Substitutions in an antibody Fv against a RelE/ParE family toxin

The target was a RelE/ParE family toxin from a type II toxin-antitoxin system of Rhodobacterales. Its site was mostly helical, with hydrophobic side chains lying among a cluster of arginines and a run of acidic residues, and a small nonpolar patch contributed by strands.

Target sequence: MQVLAHPLLRRDIEGLAEHVHAVSGSADAARRRLREVHDLIEQVIENPSLGTSVGEALPGWRVRHGGRGRRITLVFRHDAEADEIHLALVSFGGEDWANRSPGRTTHFPDR

Starting Fv: VH: QVQLLESGAELARPGASVKLSCKASGYIFPDDISQWVRQRPGQGLEWIGAIRFSNGHTRYSQKFKGKATLTADTSSSTASMQLSSLASEDSAVYYCARDNDKDDYWGQGTSVTVSS VL: DIQMTQSPSSLSASLGGKVTITCKANQDVLPFFAWYQHKPGKGPRLLIYYASFSESGISSRFSGSGSGRDYSFSISNLEPEDAATYYCLQHLGLSATFGGGTKLEIK

Structure prediction before any mutation:
Amino acid sequence: MQVLAHPLLRRDIEGLAEHVHAVSGSADAARRRLREVHDLIEQVIENPSLGTSVGEALPGWRVRHGGRGRRITLVFRHDAEADEIHLALVSFGGEDWANRSPGRTTHFPDR
Amino acid sequence: QVQLLESGAELARPGASVKLSCKASGYIFPDDISQWVRQRPGQGLEWIGAIRFSNGHTRYSQKFKGKATLTADTSSSTASMQLSSLASEDSAVYYCARDNDKDDYWGQGTSVTVSS
Amino acid sequence: DIQMTQSPSSLSASLGGKVTITCKANQDVLPFFAWYQHKPGKGPRLLIYYASFSESGISSRFSGSGSGRDYSFSISNLEPEDAATYYCLQHLGLSATFGGGTKLEIK
Repeated sequence: MQVLAHPLLRRDIEGLAEHVHAVSGSADAARRRLREVHDLIEQVIENPSLGTSVGEALPGWRVRHGGRGRRITLVFRHDAEADEIHLALVSFGGEDWANRSPGRTTHFPDR
Repeated sequence: QVQLLESGAELARPGASVKLSCKASGYIFPDDISQWVRQRPGQGLEWIGAIRFSNGHTRYSQKFKGKATLTADTSSSTASMQLSSLASEDSAVYYCARDNDKDDYWGQGTSVTVSS
Repeated sequence: DIQMTQSPSSLSASLGGKVTITCKANQDVLPFFAWYQHKPGKGPRLLIYYASFSESGISSRFSGSGSGRDYSFSISNLEPEDAATYYCLQHLGLSATFGGGTKLEIK
């Protein structure tokens, strides 16, 4: 299975780490959250049927929550015909992932 | 500080199996991951696989599927790797590592020699 | 498994200088990228995790950067102890892959 990341996904992940470090004053806390993001991505790669549908406007797109307190959110889509998984966004805490999702469903790199 | 206690050097014949172990001294963290890496003579590092202590979930490099089998025993804080169907290309130094929430720890390496 | 191309395979540099090593993955690996130091007779040593974060106790002379498929690692103010082989590691998804390594000699 090929993993395709939205061009802005890395910024989401790094922004999450920067935010956690700024709020907690702890590099260790940021490292733990990054490990949780990595774990959530692995879970979805291994079983793309996890999570729930984002909604009718975005057919095939799913959302899964993870990490301590379920504060990390991953929005993704599995393209079974192409054997690809598309990772659209990562959000943390109270961020509005649902309103961000429509802007993240295009501009994936070709493989 | 966590230290990793590795099993000793192994001498084996082709076709045999060996089991390497790696025990952490100190606390057992529920989300520890144990990783295994090798270096053949004159070659670079090769990632073999990893196991999560909390649930026994494993990952393997494609090259080592069927060759390596990882297990973990939380009560003893010990990760183990069994290498099966040994061949001369399996002669290498094998490293274990432990990744916890704070740090990454590595063993000093265990030599496996496969001789015909 | 994701393939990694690390360059150069070896290099020689002077004390106090700076070196840069690169790795290219055959797909986007996000920030799930690390750099290791390996000396004969010792276990590998993690220097940089998640592309650009320094491991605890690691000198700020070591730095990492990059995104997507292209990653760089630099050592500034080279010291004799920096003579080692350096490896990148990608760890996106279900497996991990080391680069081929760069042997650094200090002259």

Binder residues are marked HC for the heavy chain or LC for the light chain and numbered sequentially along each, rather than by an antibody scheme. All structures and effects on binding described here came from computation, not from experiment.

The first design combined HC R52Y with LC P31I and F32Q, and was expected to reduce affinity greatly relative to the start. HC Arg52 had formed a salt bridge with target Asp39, while in CDR-L1, LC Pro31 had rested on target Arg10 and Ile13, and LC Phe32 on target His38 and Ile41. The altered Fv could not be placed reliably. Losing a charge pair or aromatic packing could have been responsible, but the effects were not separable.

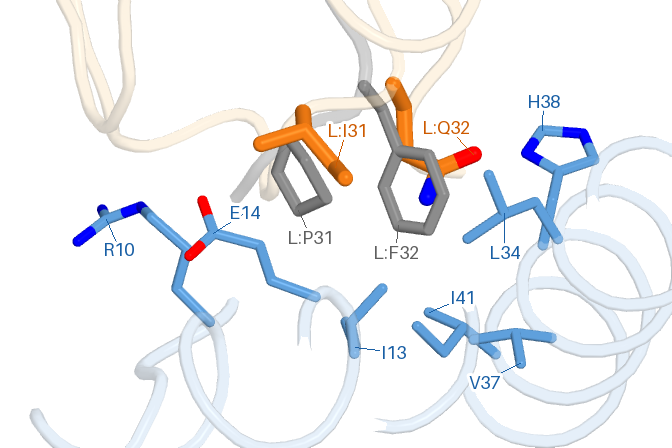
LC F32Q and P31I are shown with target Arg10, Ile13, His38 and Ile41, with old side chains gray, new ones orange and target residues blue. Only one of the repeated predictions is pictured each time, with dashes for its possible hydrogen bonds; the description keeps to bonds found in a majority of the models.

LC L92D, in CDR-L3, was expected to reduce affinity. LC Leu92 had lain against target Val3 in the strand patch, whereas the aspartate paired with target Arg31 in a different binding pose. A carboxylate is costly to bury against nonpolar surface, which may explain why the original arrangement was lost.

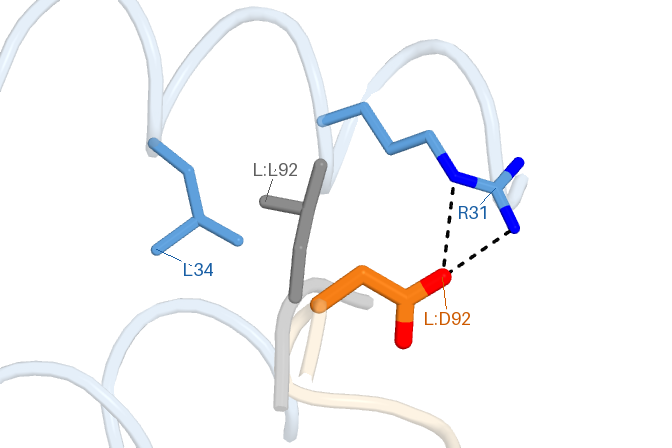
LC L92D is shown with target Arg31 and Leu34, the old binder overlaid on the new pose.

With LC L92P at the same position, the expected reduction in affinity was large. Proline kept no consistent contact with target Val3 or any other target residue, and the pose shifted. HC Asp31 lost its backbone hydrogen bond to target Arg35, and HC Asp101 came away from target Arg32. Proline's short reach and constrained backbone probably suited this loop poorly.

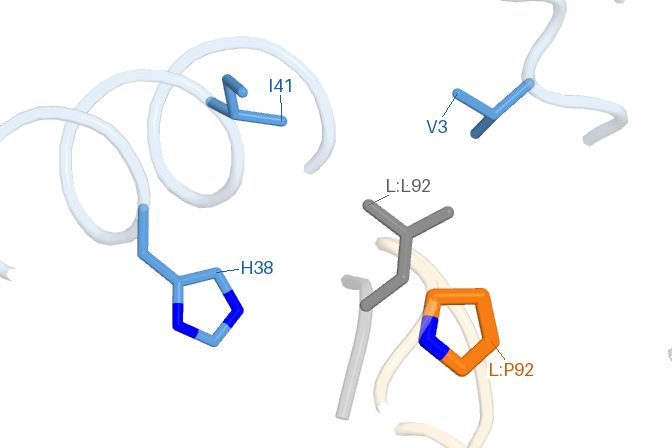
LC L92P is shown with target Val3, His38 and Ile41.

Together, LC L30Q, Y49D and E55W were expected to reduce affinity sharply. Originally LC Leu30 had touched target Ala5 and Leu9, while framework LC Tyr49 packed against target Arg31 and LC Glu55 formed a salt bridge with it. No dependable pose emerged afterward. The design disturbed both a nonpolar contact and the arginine's partners, and either could have mattered.

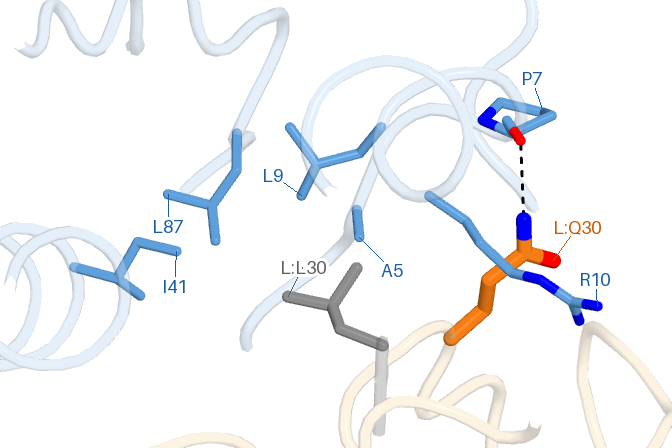
LC L30Q is shown with target Ala5, Leu9 and neighboring residues.

The single substitution LC P31N was expected to enhance affinity. Asparagine kept the proline's contact with target Arg10 but gave up target Ile13. LC Tyr50 took up that isoleucine and LC Tyr49 gained target Leu34, although backbone hydrogen bonds from HC Lys102 to target Arg31 and from LC Gly66 to target Arg10 disappeared. Removing proline may have let the tyrosines settle onto the hydrophobic helix surfaces. This became the best design so far, and the substitution was carried forward.

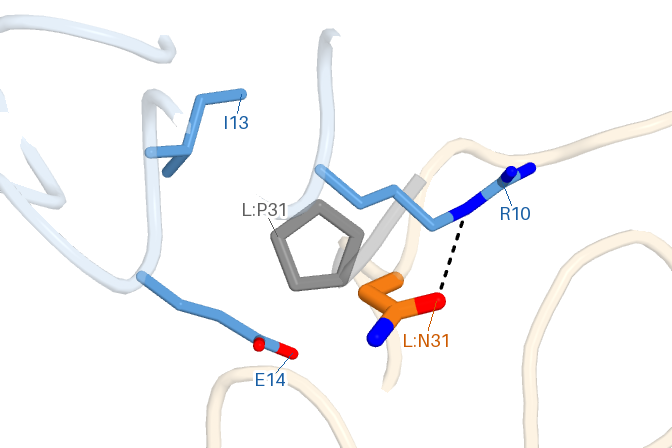
LC P31N is shown with target Arg10, Ile13 and Glu14.

On that background, HC D104W in CDR-H3 was expected to reduce affinity. The aspartate had only grazed target Arg31, and the tryptophan merely brushed target Arg35. Such marginal contacts did not explain the result, though removing a negative charge near the arginines may have contributed.

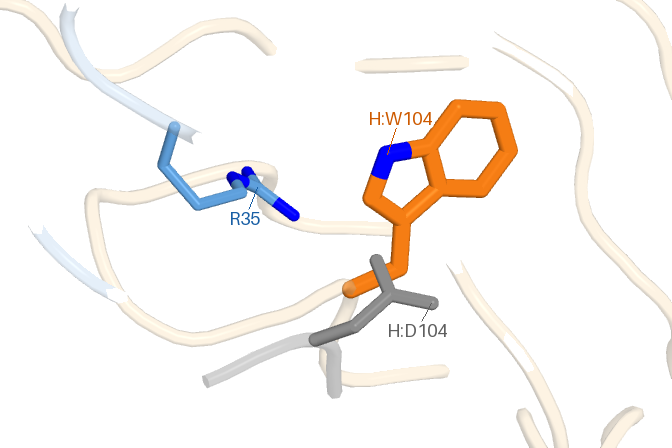
HC D104W is shown with target Arg35, the old binder overlaid on the new pose.

HC D101E was expected to leave affinity about the same and was not kept. The longer side chain preserved the contact with target Arg32 and added target Arg35, to which HC Asp99 also gained a backbone hydrogen bond. However, it brought its charge close to target Glu36, and that repulsion may have offset the gains.

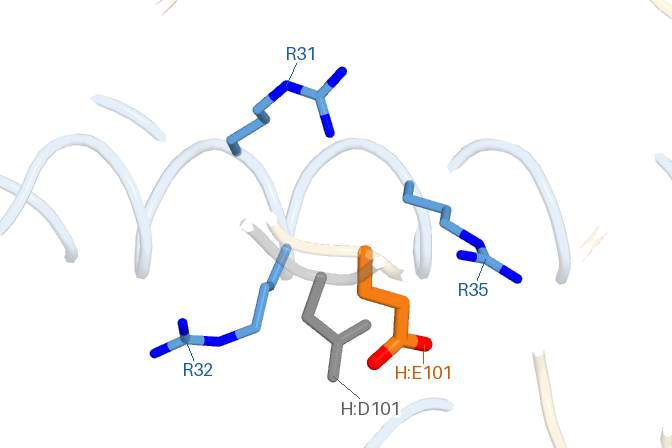
HC D101E is shown with target Arg31, Arg32 and Arg35.

A reduction in affinity was expected from the neighboring substitution HC N100Y. The asparagine had made a backbone hydrogen bond with target Arg35, which the tyrosine scarcely reached, and HC Asp101 lost its packing against target Arg32. The bulky ring probably disturbed how CDR-H3 lay along the basic part of the helix.

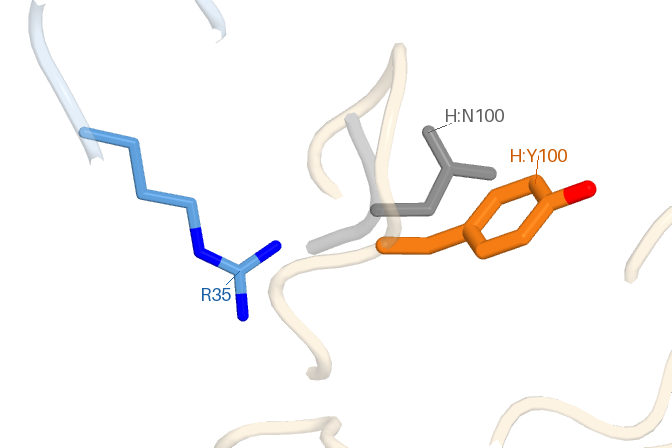
HC N100Y is shown with target Arg35.

LC L30R was expected to reduce affinity severely. Leucine had sat against target Ala5, but the Fv now adopted another pose, in which the arginine contacted target His38, paired with target Asp39 and lay against the like-charged target Arg35. A charge seemed poorly suited to the nonpolar patch, and a new salt bridge elsewhere did not make up for leaving it.

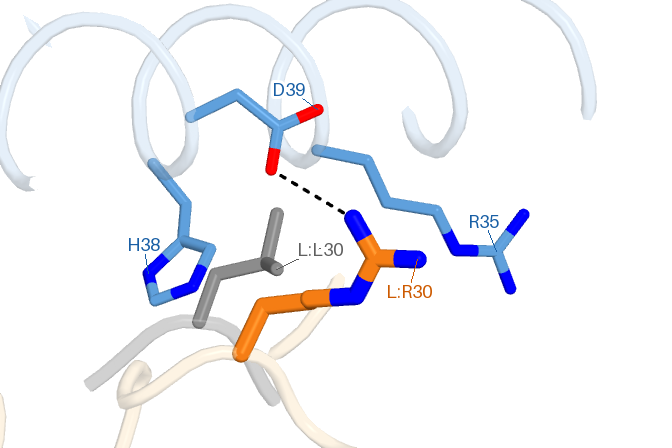
LC L30R is shown with target Arg35, His38 and Asp39, the old binder overlaid on the new pose.

Little change in affinity was expected from LC F53M in CDR-L2. Phenylalanine had covered target Ala17 and Leu34, and methionine retained only the latter. A flexible hydrophobic side chain apparently served about as well as a ring here, and the best design so far kept its phenylalanine.

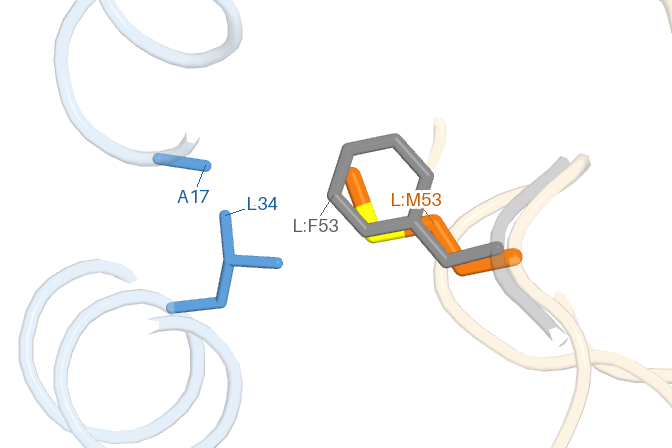
LC F53M is shown with target Ala17 and Leu34.

For LC F32L, a large reduction in affinity was expected. The phenylalanine had packed against target His38 and Ile41, and with leucine the complex could not be modelled with confidence. Since leucine is also hydrophobic, the ring's size or flat face was probably what mattered. This also suggested that LC F32Q alone could have accounted for the first design's outcome.

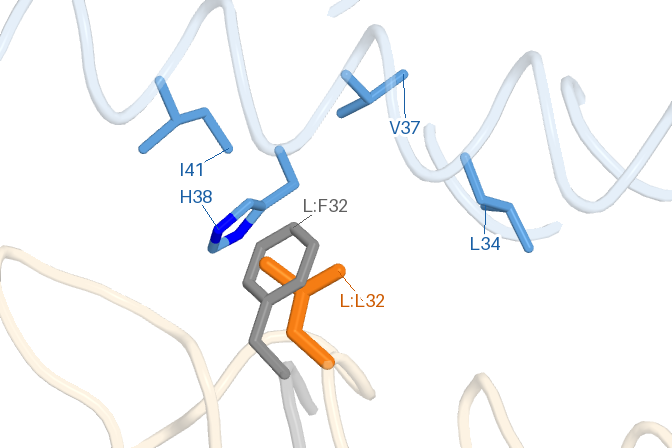
LC F32L is shown with target Leu34, Val37, His38 and Ile41.

LC L94G, in CDR-L3, was expected to enhance affinity. The leucine had leaned on target Glu46. Without that side chain, both LC Gly94 and LC Gly93 formed backbone hydrogen bonds to target Glu42, while HC Arg59 stopped packing against that glutamate. Glycine's small size and flexibility likely let the loop present its backbone to this acidic surface. This design, carrying LC P31N and L94G, became the best design so far.

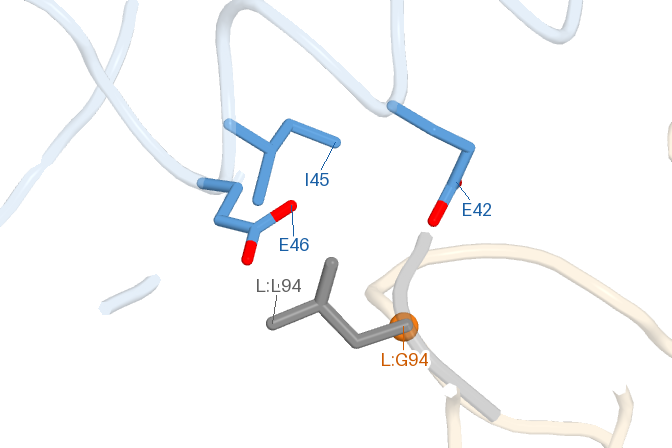
LC L94G is shown with target Glu42, Ile45 and Glu46.

Combining HC K102Y with LC A51D and L92F left expected affinity essentially unchanged. HC Tyr102 met target Arg32 where the lysine had met target Asp28, and LC position 51 made no lasting contact either way. LC Leu92 had by now only skimmed target Ile41, Glu42 and Ile45, whereas phenylalanine reached target Val3 and Leu87. As the pose shifted, HC Arg52 gained a salt bridge to target Glu46, but HC His57 lost its hydrogen bond there, HC Asp99 and Asn100 released target Arg31, and HC Asp31 approached the like-charged target Asp39. Gains and losses may have cancelled, and the design was not kept.

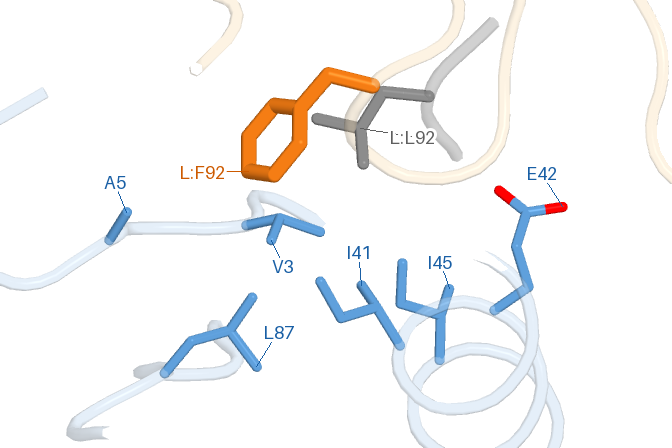
LC L92F is shown with target Val3, Ile41, Glu42, Ile45 and Leu87.

Combining HC D101N and K102H with LC L92Y was expected to enhance affinity. HC Asn101 exchanged the aspartate's salt bridges with target Arg32 and Arg35 for packing against target Glu36. HC His102 contacted target Arg32 instead of Asp28, and LC Tyr92 reached target Val3. The pose shifted, again costing the bonds from HC Asp99 and Asn100 to target Arg31 and from HC His57 to target Glu46. That glutamate gained a salt bridge from HC Arg52 and a hydrogen bond from HC Asn55. A neutral amide may have sat more easily beside target Glu36, but no substitution could be credited alone. All three passed into the best design so far.

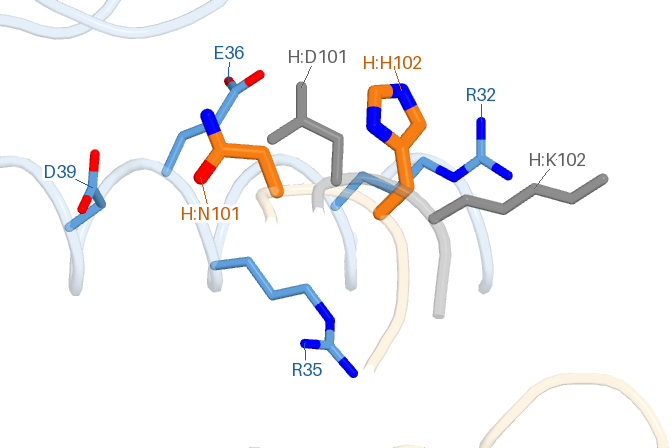
HC D101N and K102H are shown with target Arg32, Arg35, Glu36 and Asp39, the old binder overlaid on the new pose.

HC H57Y, in CDR-H2, was expected to make no appreciable difference to affinity, so histidine stayed. Either ring rested against target Glu46. HC Arg59 gained packing with target Glu42 and a salt bridge to target Glu46, perhaps adding little because the latter already had polar partners.

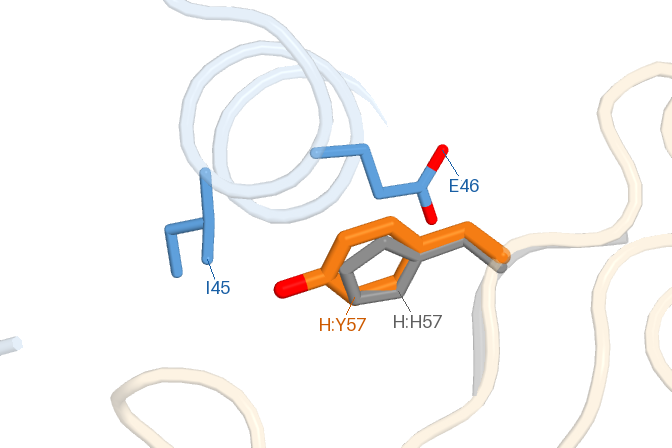
HC H57Y is shown with target Ile45 and Glu46.

A design joining the reversions HC N101D and LC N31P with LC F53Y was expected to reduce affinity. HC Asp101 left target Glu36 and regained its salt bridge with target Arg35, but lay near the like-charged target Asp39. LC Pro31 touched target Ile13, giving up the asparagine's packing against target Arg10 and its hydrogen bond to target Glu14. LC Tyr53 added target Ala27 and Ala30 to the existing contacts with Arg31 and Leu34. Among other rearrangements, HC Arg52 lost its salt bridge to target Asp39 and LC Tyr49 left target Leu34. The result agreed with the earlier preference for LC Asn31, without isolating it.

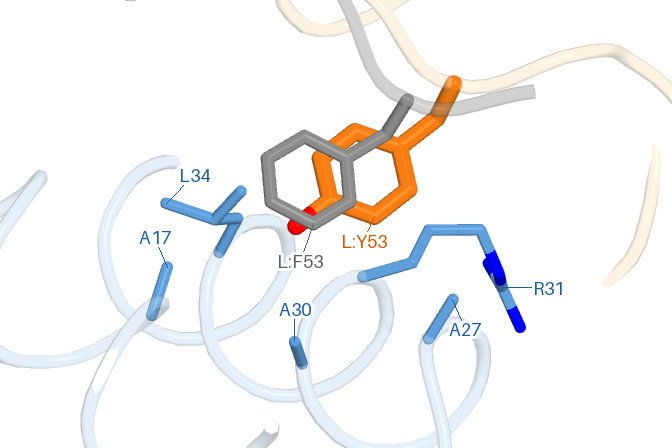
LC F53Y is shown with target Ala17, Ala27, Ala30, Arg31 and Leu34.

With HC I33R in CDR-H1, affinity was expected to stay roughly level, and the substitution was not adopted. Isoleucine had made only glancing contact with target Asp39, while arginine formed a salt bridge to it. HC Arg52 already paired with that aspartate, so another partner may barely have repaid the cost of shedding water.

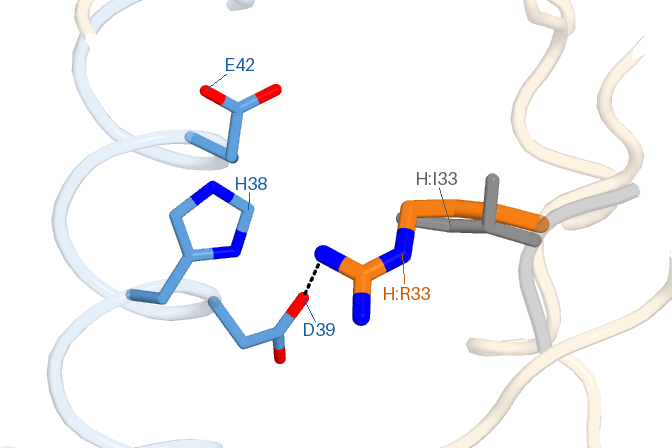
HC I33R is shown with target His38, Asp39 and Glu42.

The best design overall carried HC D101N and K102H with LC P31N, L92Y and L94G. Together these were expected to enhance affinity greatly over the start, and the interface was predicted with confidence.

Final Fv: VH: QVQLLESGAELARPGASVKLSCKASGYIFPDDISQWVRQRPGQGLEWIGAIRFSNGHTRYSQKFKGKATLTADTSSSTASMQLSSLASEDSAVYYCARDNNHDDYWGQGTSVTVSS VL: DIQMTQSPSSLSASLGGKVTITCKANQDVLNFFAWYQHKPGKGPRLLIYYASFSESGISSRFSGSGSGRDYSFSISNLEPEDAATYYCLQHYGGSATFGGGTKLEIK

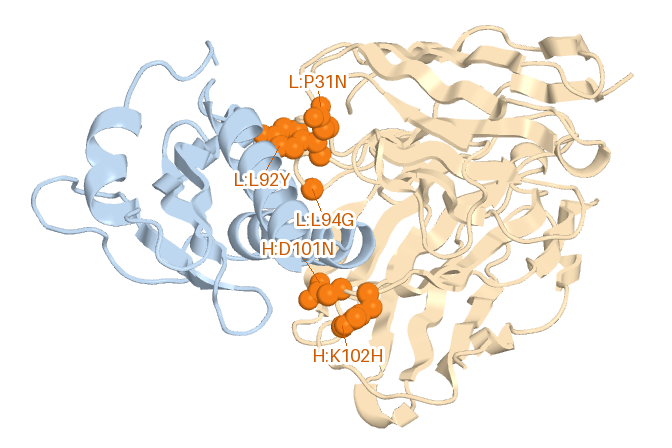
The final complex is shown with the target pale blue, the binder pale orange and side chains that differ from the start as orange spheres.

The predictions favored a light chain that covered the target's hydrophobic surface. That meant phenylalanine at LC 32 against target His38 and Ile41, leucine at LC 30 against target Ala5 and Leu9, and a large uncharged residue at LC 92 near target Val3. LC Tyr49, Tyr50 and Phe53 surrounded target Leu34, with methionine tolerated at LC 53, while LC Glu55 paired with target Arg31 and Arg35. The clearest individual gains came from asparagine at LC 31, beside target Arg10 and Glu14, and glycine at LC 94, whose backbone met target Glu42.

On the heavy chain, the favored model set HC Arg52, Asn55 and Arg59 against the acidic run of target Asp39, Glu42 and Glu46, and placed polar HC Asn101 and His102 by target Glu36 and Arg32, though that pair was supported only in combination with LC Tyr92. The predictions disfavored arginine at LC 30, aspartate or proline at LC 92, loss of the ring at LC 32, and bulky aromatics at HC 100 or 104. An added salt bridge was not in itself enough to enhance expected affinity, least of all when it replaced nonpolar packing.